A minibinder against a MoaF-like domain-containing protein

The site on this MoaF-like domain-containing protein poses a problem of mixed chemistry. Hydrophobic side chains lie among acidic and basic ones on its strands and neighboring loops, so a binder has to cover nonpolar surface while accommodating the charges beside it.

Target sequence: MTAPLPGFAGHTYLFQVDNGAAFRNAYSADGTRLRWEGLGESAGQWDDVALHVAEVGPQLYFVSWTESSGLTVSHVMDLAKLTVRAFWTYEGEGGRVGELHTGTLEQVV

Starting minibinder, 69 residues: SPITREDIRAGLRRLLEEARQLGLSAEELRARMAAFSEEVAARATEEERRRLGNFIRLAMEFVIREYEQ

Predicted structure:
């Protein structure tokens, strides 16, 4: 039996983050995978990842993944407000670093 | 009337759809988007330019990457 698809399934979004980073996020048709690509200053960066998804309210999703680089990302995606809260973790020079970011997302095309 | 991000999305979406229908090269699509961007800039107030920030440039990059895939 299939679960209802998350609202982002099969869509591609422009993400703009409060630190100036921007990404093209393409979600698979079944909503289980993300291919992201950096834009602007992040051009040339990309990964294809498996998602852990929980719907936590109407059009509101908690979405988490790990990347080949060792970066771990969790999003709270709000498709009604077109906002995201993102928590990034990675190995920094002095140990694990956690960063909270905010941003916007838009389906451009 | 203010220029919105929705106006930009709609214009770029139309250009992308036209490019696909006509089989334009990526170079031809870039030229059409550059002309669109110039028209927006010529009509934008200073407040609109500040509000739109880098949105137009990033949106055009988004479109061309979509087209080239």
């Amino acid at each position: 039996m299939t679960a209802p698809l998350p609202g982002f399934a099969g869509h591609t979004y422009l993400f703009q983050v409060d630190n100036g980073a921007a990404f093209r996020n393409a979600y698979s048709a079944d909503g289980t995978r993300l291919r992201w690509e950096g834009l602007g200053e992040s051009a040339g960066q990309w990964d294809d990842v498996a998602l852990h998804v929980a719907e936590v309210g109407p059009q509101l999703y908690f979405v988490s993944w790990t990347e080949s680089s060792g970066l771990t990302v969790s999003h709270v995606m709000d498709l009604a407000k077109l906002t995201v809260r993102a928590f990034w973790t990675y190995e920094g020079e002095g140990g694990r670093v956690g960063e909270l970011h905010t941003g916007t997302l838009e389906q451009v095309v | 009337s203010p220029i919105t991000r929705e106006d930009i999305r709609a214009g770029l979406r139309r250009l992308l759809e036209e490019a696909r229908q006509l089989g334009l090269s990526a170079e031809e699509l870039r030229a059409r988007m550059a002309a669109f961007s110039e028209e927006v800039a010529a009509r934008a107030t200073e407040e609109e330019r500040r509000r739109l920030g880098n949105f137009i440039r990033l949106a055009m990059e988004f479109v061309i990457r979509e087209y080239e895939q």

All structures here are predicted, and the binding verdicts are computed from them rather than measured. At the start, binder helix 3 lies across the target's strands, and helix 1 meets the target segment from Glu106 to Val109. Each trial makes a replacement in the best design so far.

1. Glu66Met replaces a helix 3 glutamate that forms a salt bridge with target Arg24 and rests against Val109. Carrying it, the predicted complex appears less stable than that of the starting design, which is kept. The variant has no reliably modelled placement. Methionine has comparable reach but no charge, so the missing ion pair is a likely cause.

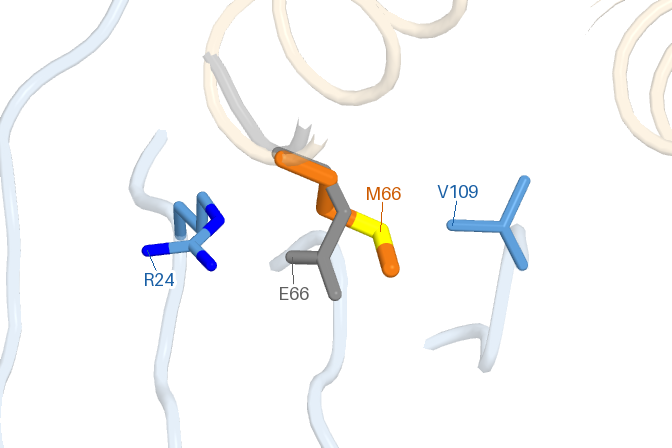
Glu66Met laid onto the earlier pose, with the old side chain gray, the new one orange, and target Arg24 and Val109 blue. In every panel, a dashed line is a polar contact in that particular model; the description keeps to bonds found in a majority of the models.

2. Glu61His changes a helix 3 residue that lies against target Leu39 and hydrogen bonds to the backbone of Gly40. The computed binding verdict is unfavorable, and Glu61 stays. How the variant would sit is uncertain. A shorter, largely neutral histidine probably makes a poorer partner for this loop's backbone than a carboxylate does.

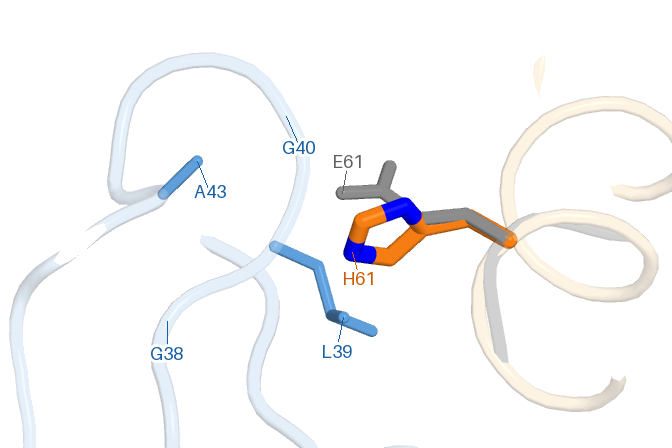
Glu61His laid onto the earlier pose, beside target Leu39 and Gly40.

3. Leu16Tyr puts an aromatic ring on helix 1, where leucine contacts target Val109. The variant is a keeper, predicted to bind far better, and becomes the best design so far. Tyr16 retains that contact, while binder Val63 now meets target Val109 and binder Gln69 settles against target Arg24. The larger side chain may help the helices enclose the target valine more snugly.

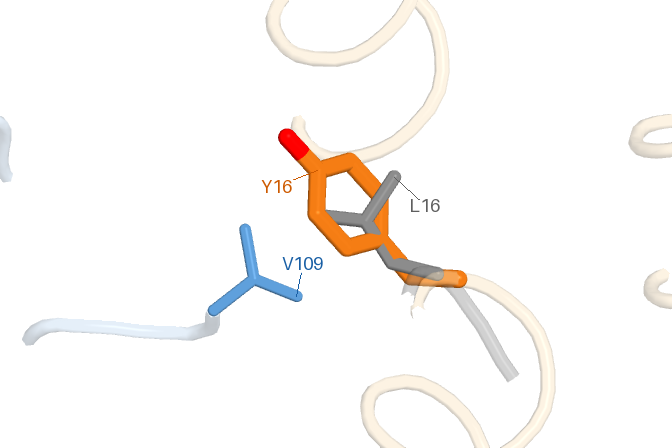
Leu16Tyr beside target Val109.

4. Glu61Arg reverses the charge of the binder residue facing target Leu39 and the Gly40 backbone. In predicted binding, a large advantage goes to the best design so far. No dependable arrangement emerges for the variant. Arginine's side chain donates hydrogen bonds, so it presumably cannot take over glutamate's role as an acceptor.

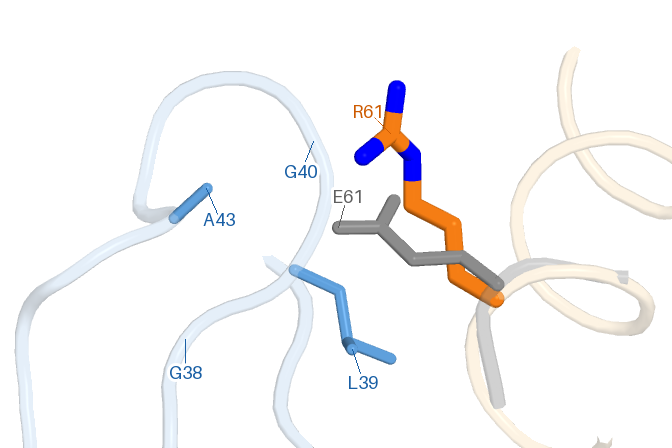
Glu61Arg laid onto the earlier pose, near target Gly38, Leu39 and Gly40.

5. Phe62Ile removes a helix 3 ring that spans target Thr12, Tyr13, Leu14, Arg24, Val108 and Val109. With it introduced, the forecast for binding is severe impairment, so Phe62 stays. Ile62 meets target Leu14, Arg24, Leu39 and Val108 but misses Thr12, Tyr13 and Val109, and binder Gln69 no longer leans on target Arg24. A compact, branched side chain seems unable to cover this broad patch.

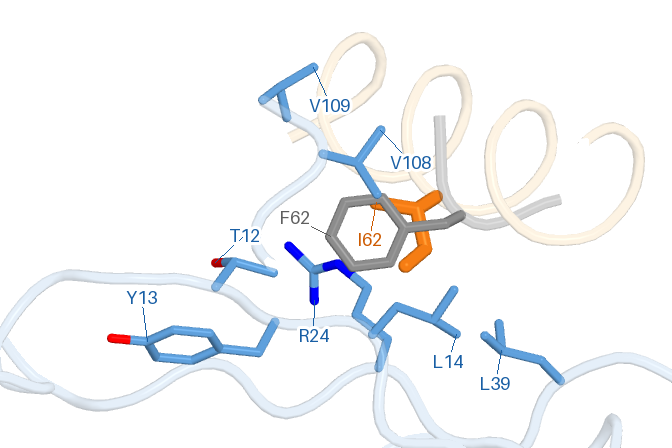
Phe62Ile among target Thr12, Tyr13, Leu14, Arg24, Leu39, Val108 and Val109.

6. Ala59Leu enlarges a helix 3 residue that only grazes target Leu14 and Val108. Carrying it, the modelled complex appears about as stable as that of the best design so far, and Ala59 is retained. Leu59 and binder Val63 both engage target Val108. However, binder Arg9 loses target Val108, binder Phe55 loses target Leu14, and Val63 leaves target Val109. The gains and losses plausibly cancel.

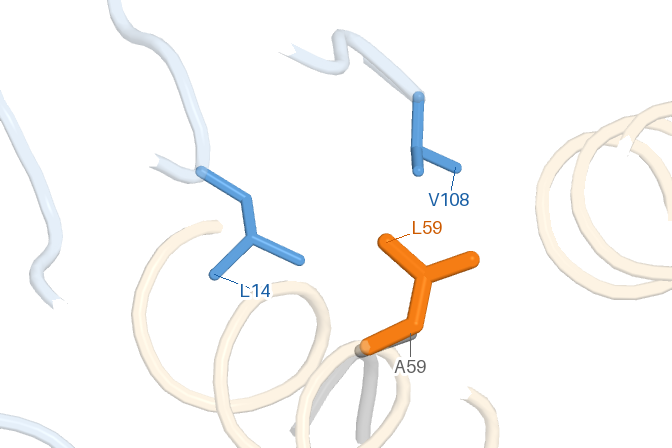
Ala59Leu beside target Leu14 and Val108.

7. Phe62Ala leaves only a methyl group where the binder's ring covers the patch around target Leu14 and Arg24. The predicted binding verdict is strongly unfavorable, and the replacement is set aside. The variant cannot be placed with confidence. As with isoleucine, lost nonpolar coverage is the likely cost.

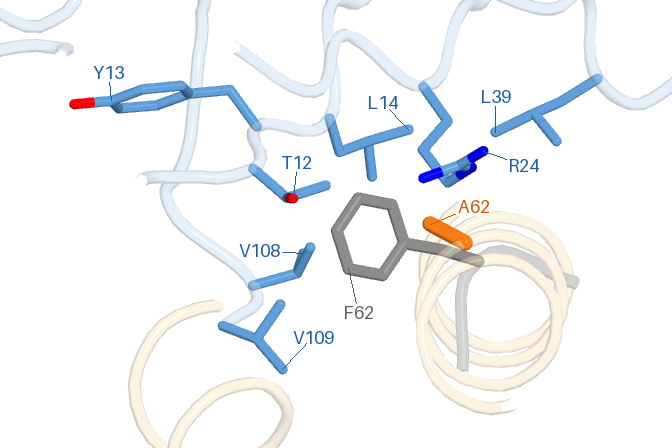
Phe62Ala with target Thr12, Tyr13, Leu14, Arg24 and Val108.

8. Leu58Phe alters a helix 3 leucine nestled against target Gln16, Ala22 and Leu39. This variant is one to drop, as it is expected to bind far worse. Its contacts are uncertain because no convincing bound arrangement is found. Both side chains are hydrophobic, which suggests a problem of shape: the rigid ring may not fit where leucine does.

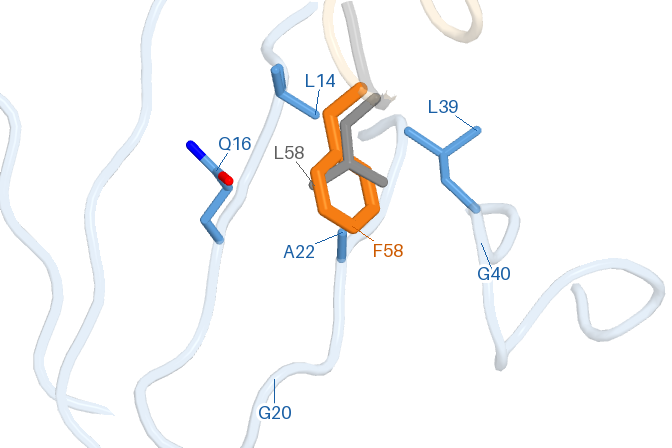
Leu58Phe laid onto the earlier pose, among target Leu14, Gln16, Ala22 and Leu39.

9. Phe62Tyr adds a hydroxyl to the binder ring lying over target Tyr13, Leu14, Arg24 and their neighbors. In computed binding, the best design so far holds the advantage by a wide margin. The variant lacks a trustworthy placement. Its hydroxyl may crowd the strands or be buried without a partner. Together with isoleucine and alanine, this suggests a site closely matched to phenylalanine.

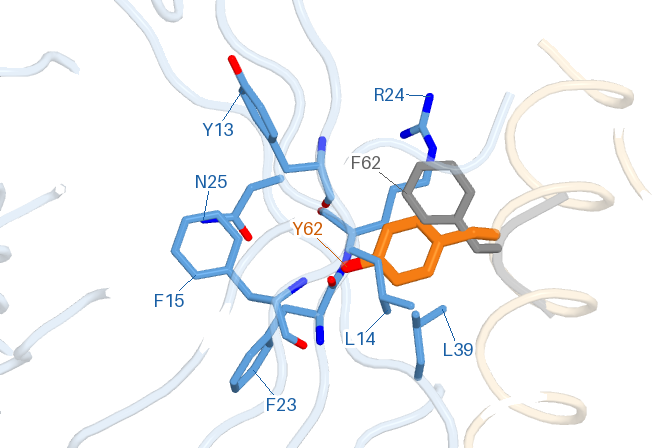
Phe62Tyr laid onto the earlier pose, near target Tyr13, Leu14, Phe23 and Arg24.

10. Glu61Gln substitutes an amide for the carboxylate beside target Leu39 and the Gly40 backbone. Once it is introduced, the predicted result for binding is a large impairment, and Glu61 remains. The bound geometry is unresolved. Glutamine nearly preserves glutamate's shape, so the negative charge, with its strong hydrogen bond acceptance, is probably what histidine, arginine and glutamine all lack.

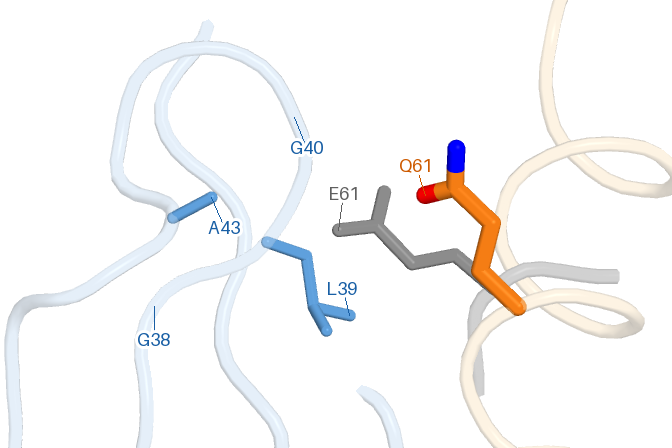
Glu61Gln beside target Gly38, Leu39, Gly40 and Ala43.

11. Glu66Phe replaces the binder glutamate that pairs with target Arg24 and, in this design, touches Thr12 and Val109. Carrying it, the predicted complex appears far less stable than that of the best design so far, which stands. Phe66 still touches target Thr12 and Val109, but the salt bridge is gone and the binder shifts, parting its Arg9 from target Val108 and its Arg65 from target Leu39. As with methionine, nonpolar bulk apparently cannot substitute for the charge.

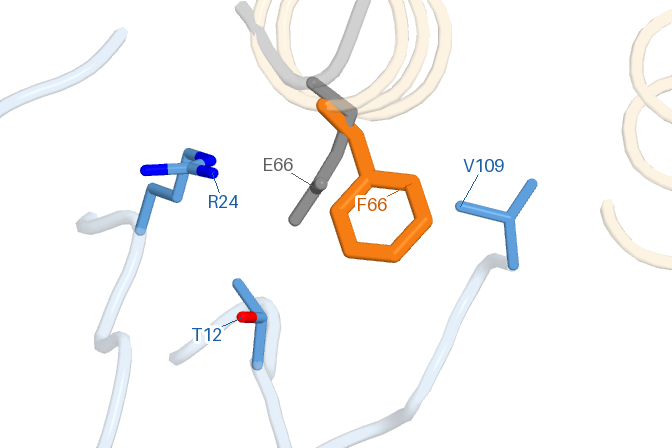
Glu66Phe with target Thr12, Arg24 and Val109.

12. Arg13Ala shortens a helix 1 side chain that hydrogen bonds to the backbone of target Val108. The modelled binding verdict is unfavorable, so Arg13 stays. Ala13 scarcely reaches target Val108 and Val109, and the salt bridge from binder Arg9 to target Glu106 also disappears. Arginine's long, charged side chain may help hold helix 1 against this segment.

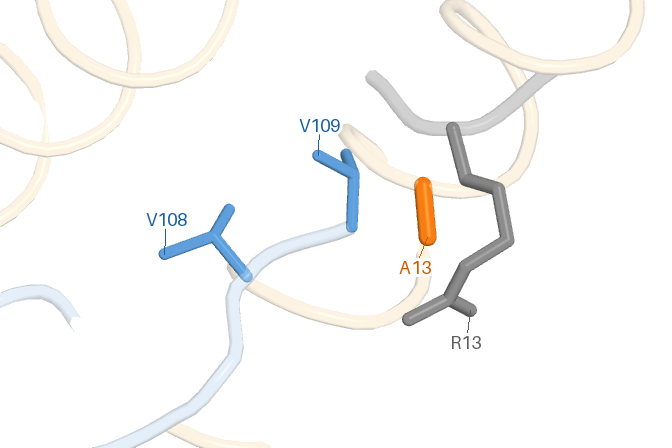
Arg13Ala beside target Val108 and Val109.

13. Leu12Phe enlarges a helix 1 residue that has no consistent contact with the target. The variant is a keeper, computed to bind better, and is carried forward with Tyr16. Phe12 merely brushes target Val109, while binder Val63 gains contact with target Val108 and binder Arg9 loses it. These contacts do not readily explain the gain, which might arise from packing within the binder.

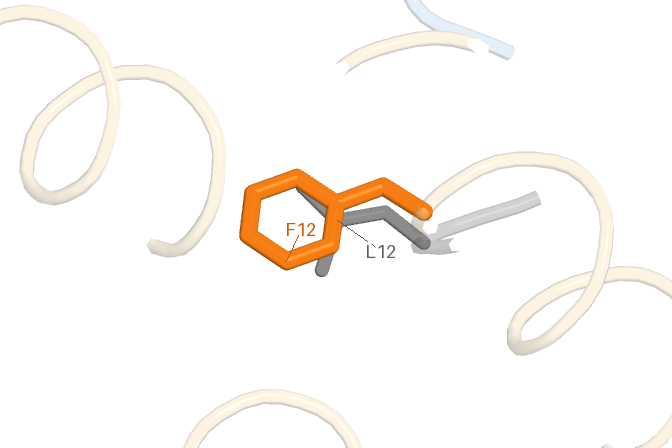
Leu12Phe, with no target residue close enough to be drawn.

14. Arg13Met removes the charge from a binder residue that now lies against target Val109. In predicted binding, the advantage goes to the best design so far. Met13 keeps that contact, and binder Arg9 even gains a backbone hydrogen bond to target Gln107 and contact with Val108, so the contacts leave the decline unexplained. Alanine and methionine both lack arginine's charged tip, which may be what matters.

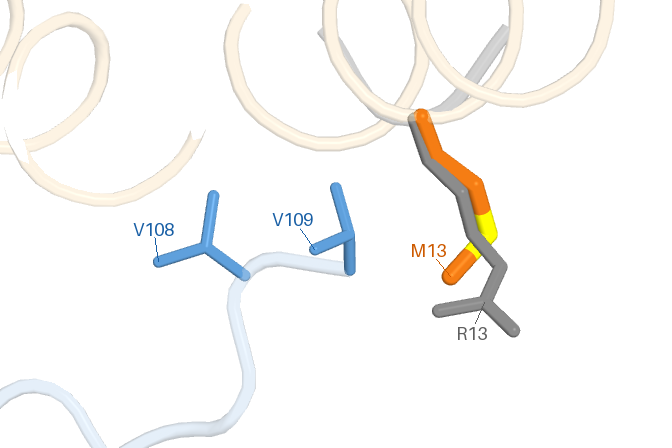
Arg13Met beside target Val108 and Val109.

15. Arg5Val replaces a helix 1 arginine that hydrogen bonds to target Gln16 and forms a salt bridge with Glu106. With valine introduced, the computed verdict for binding is impairment, and Arg5 is kept. Val5 makes only glancing contact with target Glu106, although binder Arg9 regains target Val108. The lost polar interactions probably outweigh that extra packing.

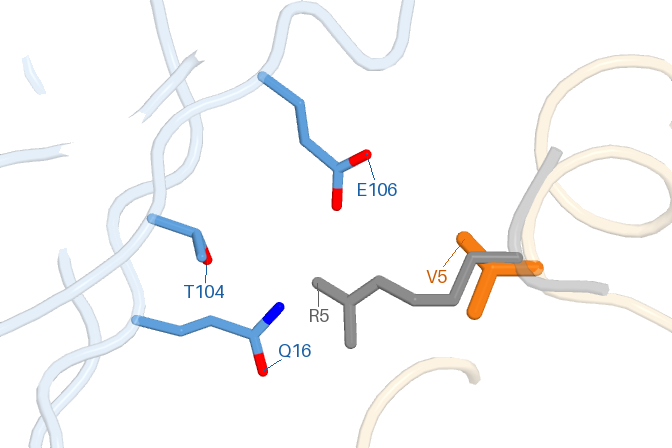
Arg5Val with target Gln16, Thr104 and Glu106.

16. Arg9His changes the other helix 1 arginine paired with target Glu106. Carrying it, the modelled complex appears far less stable than that of the best design so far, so Arg9 stays. No credible placement is obtained. Histidine likely has neither the reach nor the steady positive charge to sustain the salt bridge.

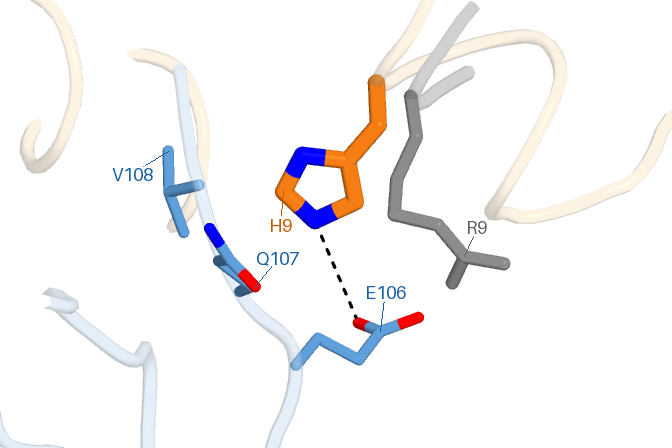
Arg9His near target Glu106, Gln107 and Val108.

17. Gln69Asp places an acidic side chain in the binder's terminal loop, where glutamine rests against target Arg24. The predicted binding verdict is favorable, and the replacement is adopted. Asp69 keeps the contact and adds a salt bridge to that arginine, which also pairs with binder Glu66. Better charge complementarity is the likely reason.

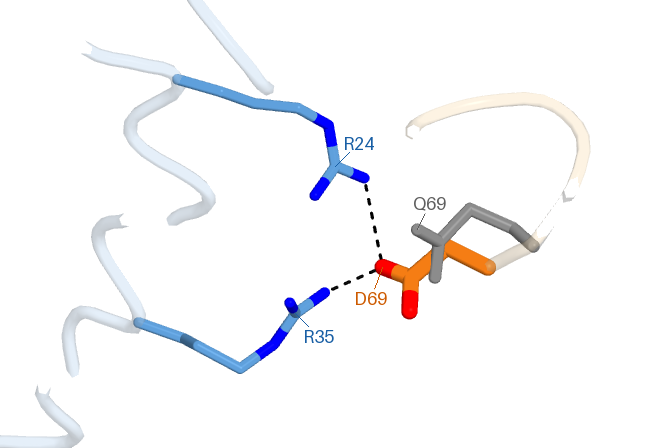
Gln69Asp with target Arg24 and Arg35.

The best design overall carries Leu12Phe + Leu16Tyr + Gln69Asp. It is predicted to bind far better than the start, and its interface is modelled with confidence.

Final sequence: SPITREDIRAGFRRLYEEARQLGLSAEELRARMAAFSEEVAARATEEERRRLGNFIRLAMEFVIREYED

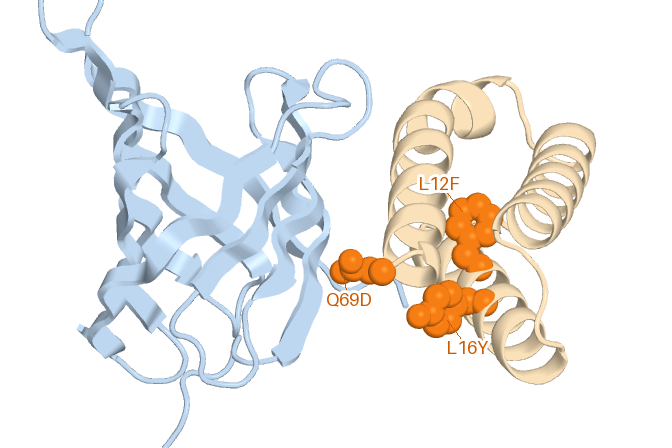
The whole final complex, with the target pale blue, the binder pale orange, and side chains that differ from the start as orange spheres.

The predictions favor a closely fitted hydrophobic center on binder helix 3, with phenylalanine at 62 over the patch around target Leu14 and leucine at 58 beside target Ala22. On helix 1 they favor aromatic side chains, with tyrosine at 16 against target Val109 and phenylalanine at 12, whose benefit may be indirect. Binder Phe55, Val63 and Arg65 also line the interface, the last pairing with target Glu37, but their preferences are untested.

Around that center, the predictions favor specific charges. Binder Glu66 and Asp69 pair with target Arg24, and binder Arg5 and Arg9 with target Glu106. Binder Glu61 and Arg13 hydrogen bond to the target backbone at Gly40 and Val108, respectively. Leucine at binder position 59 brings no expected gain. The changes to avoid, by these predictions, are removing or reversing those charges, enlarging Leu58 to a ring, and shrinking Phe62 or giving it a hydroxyl.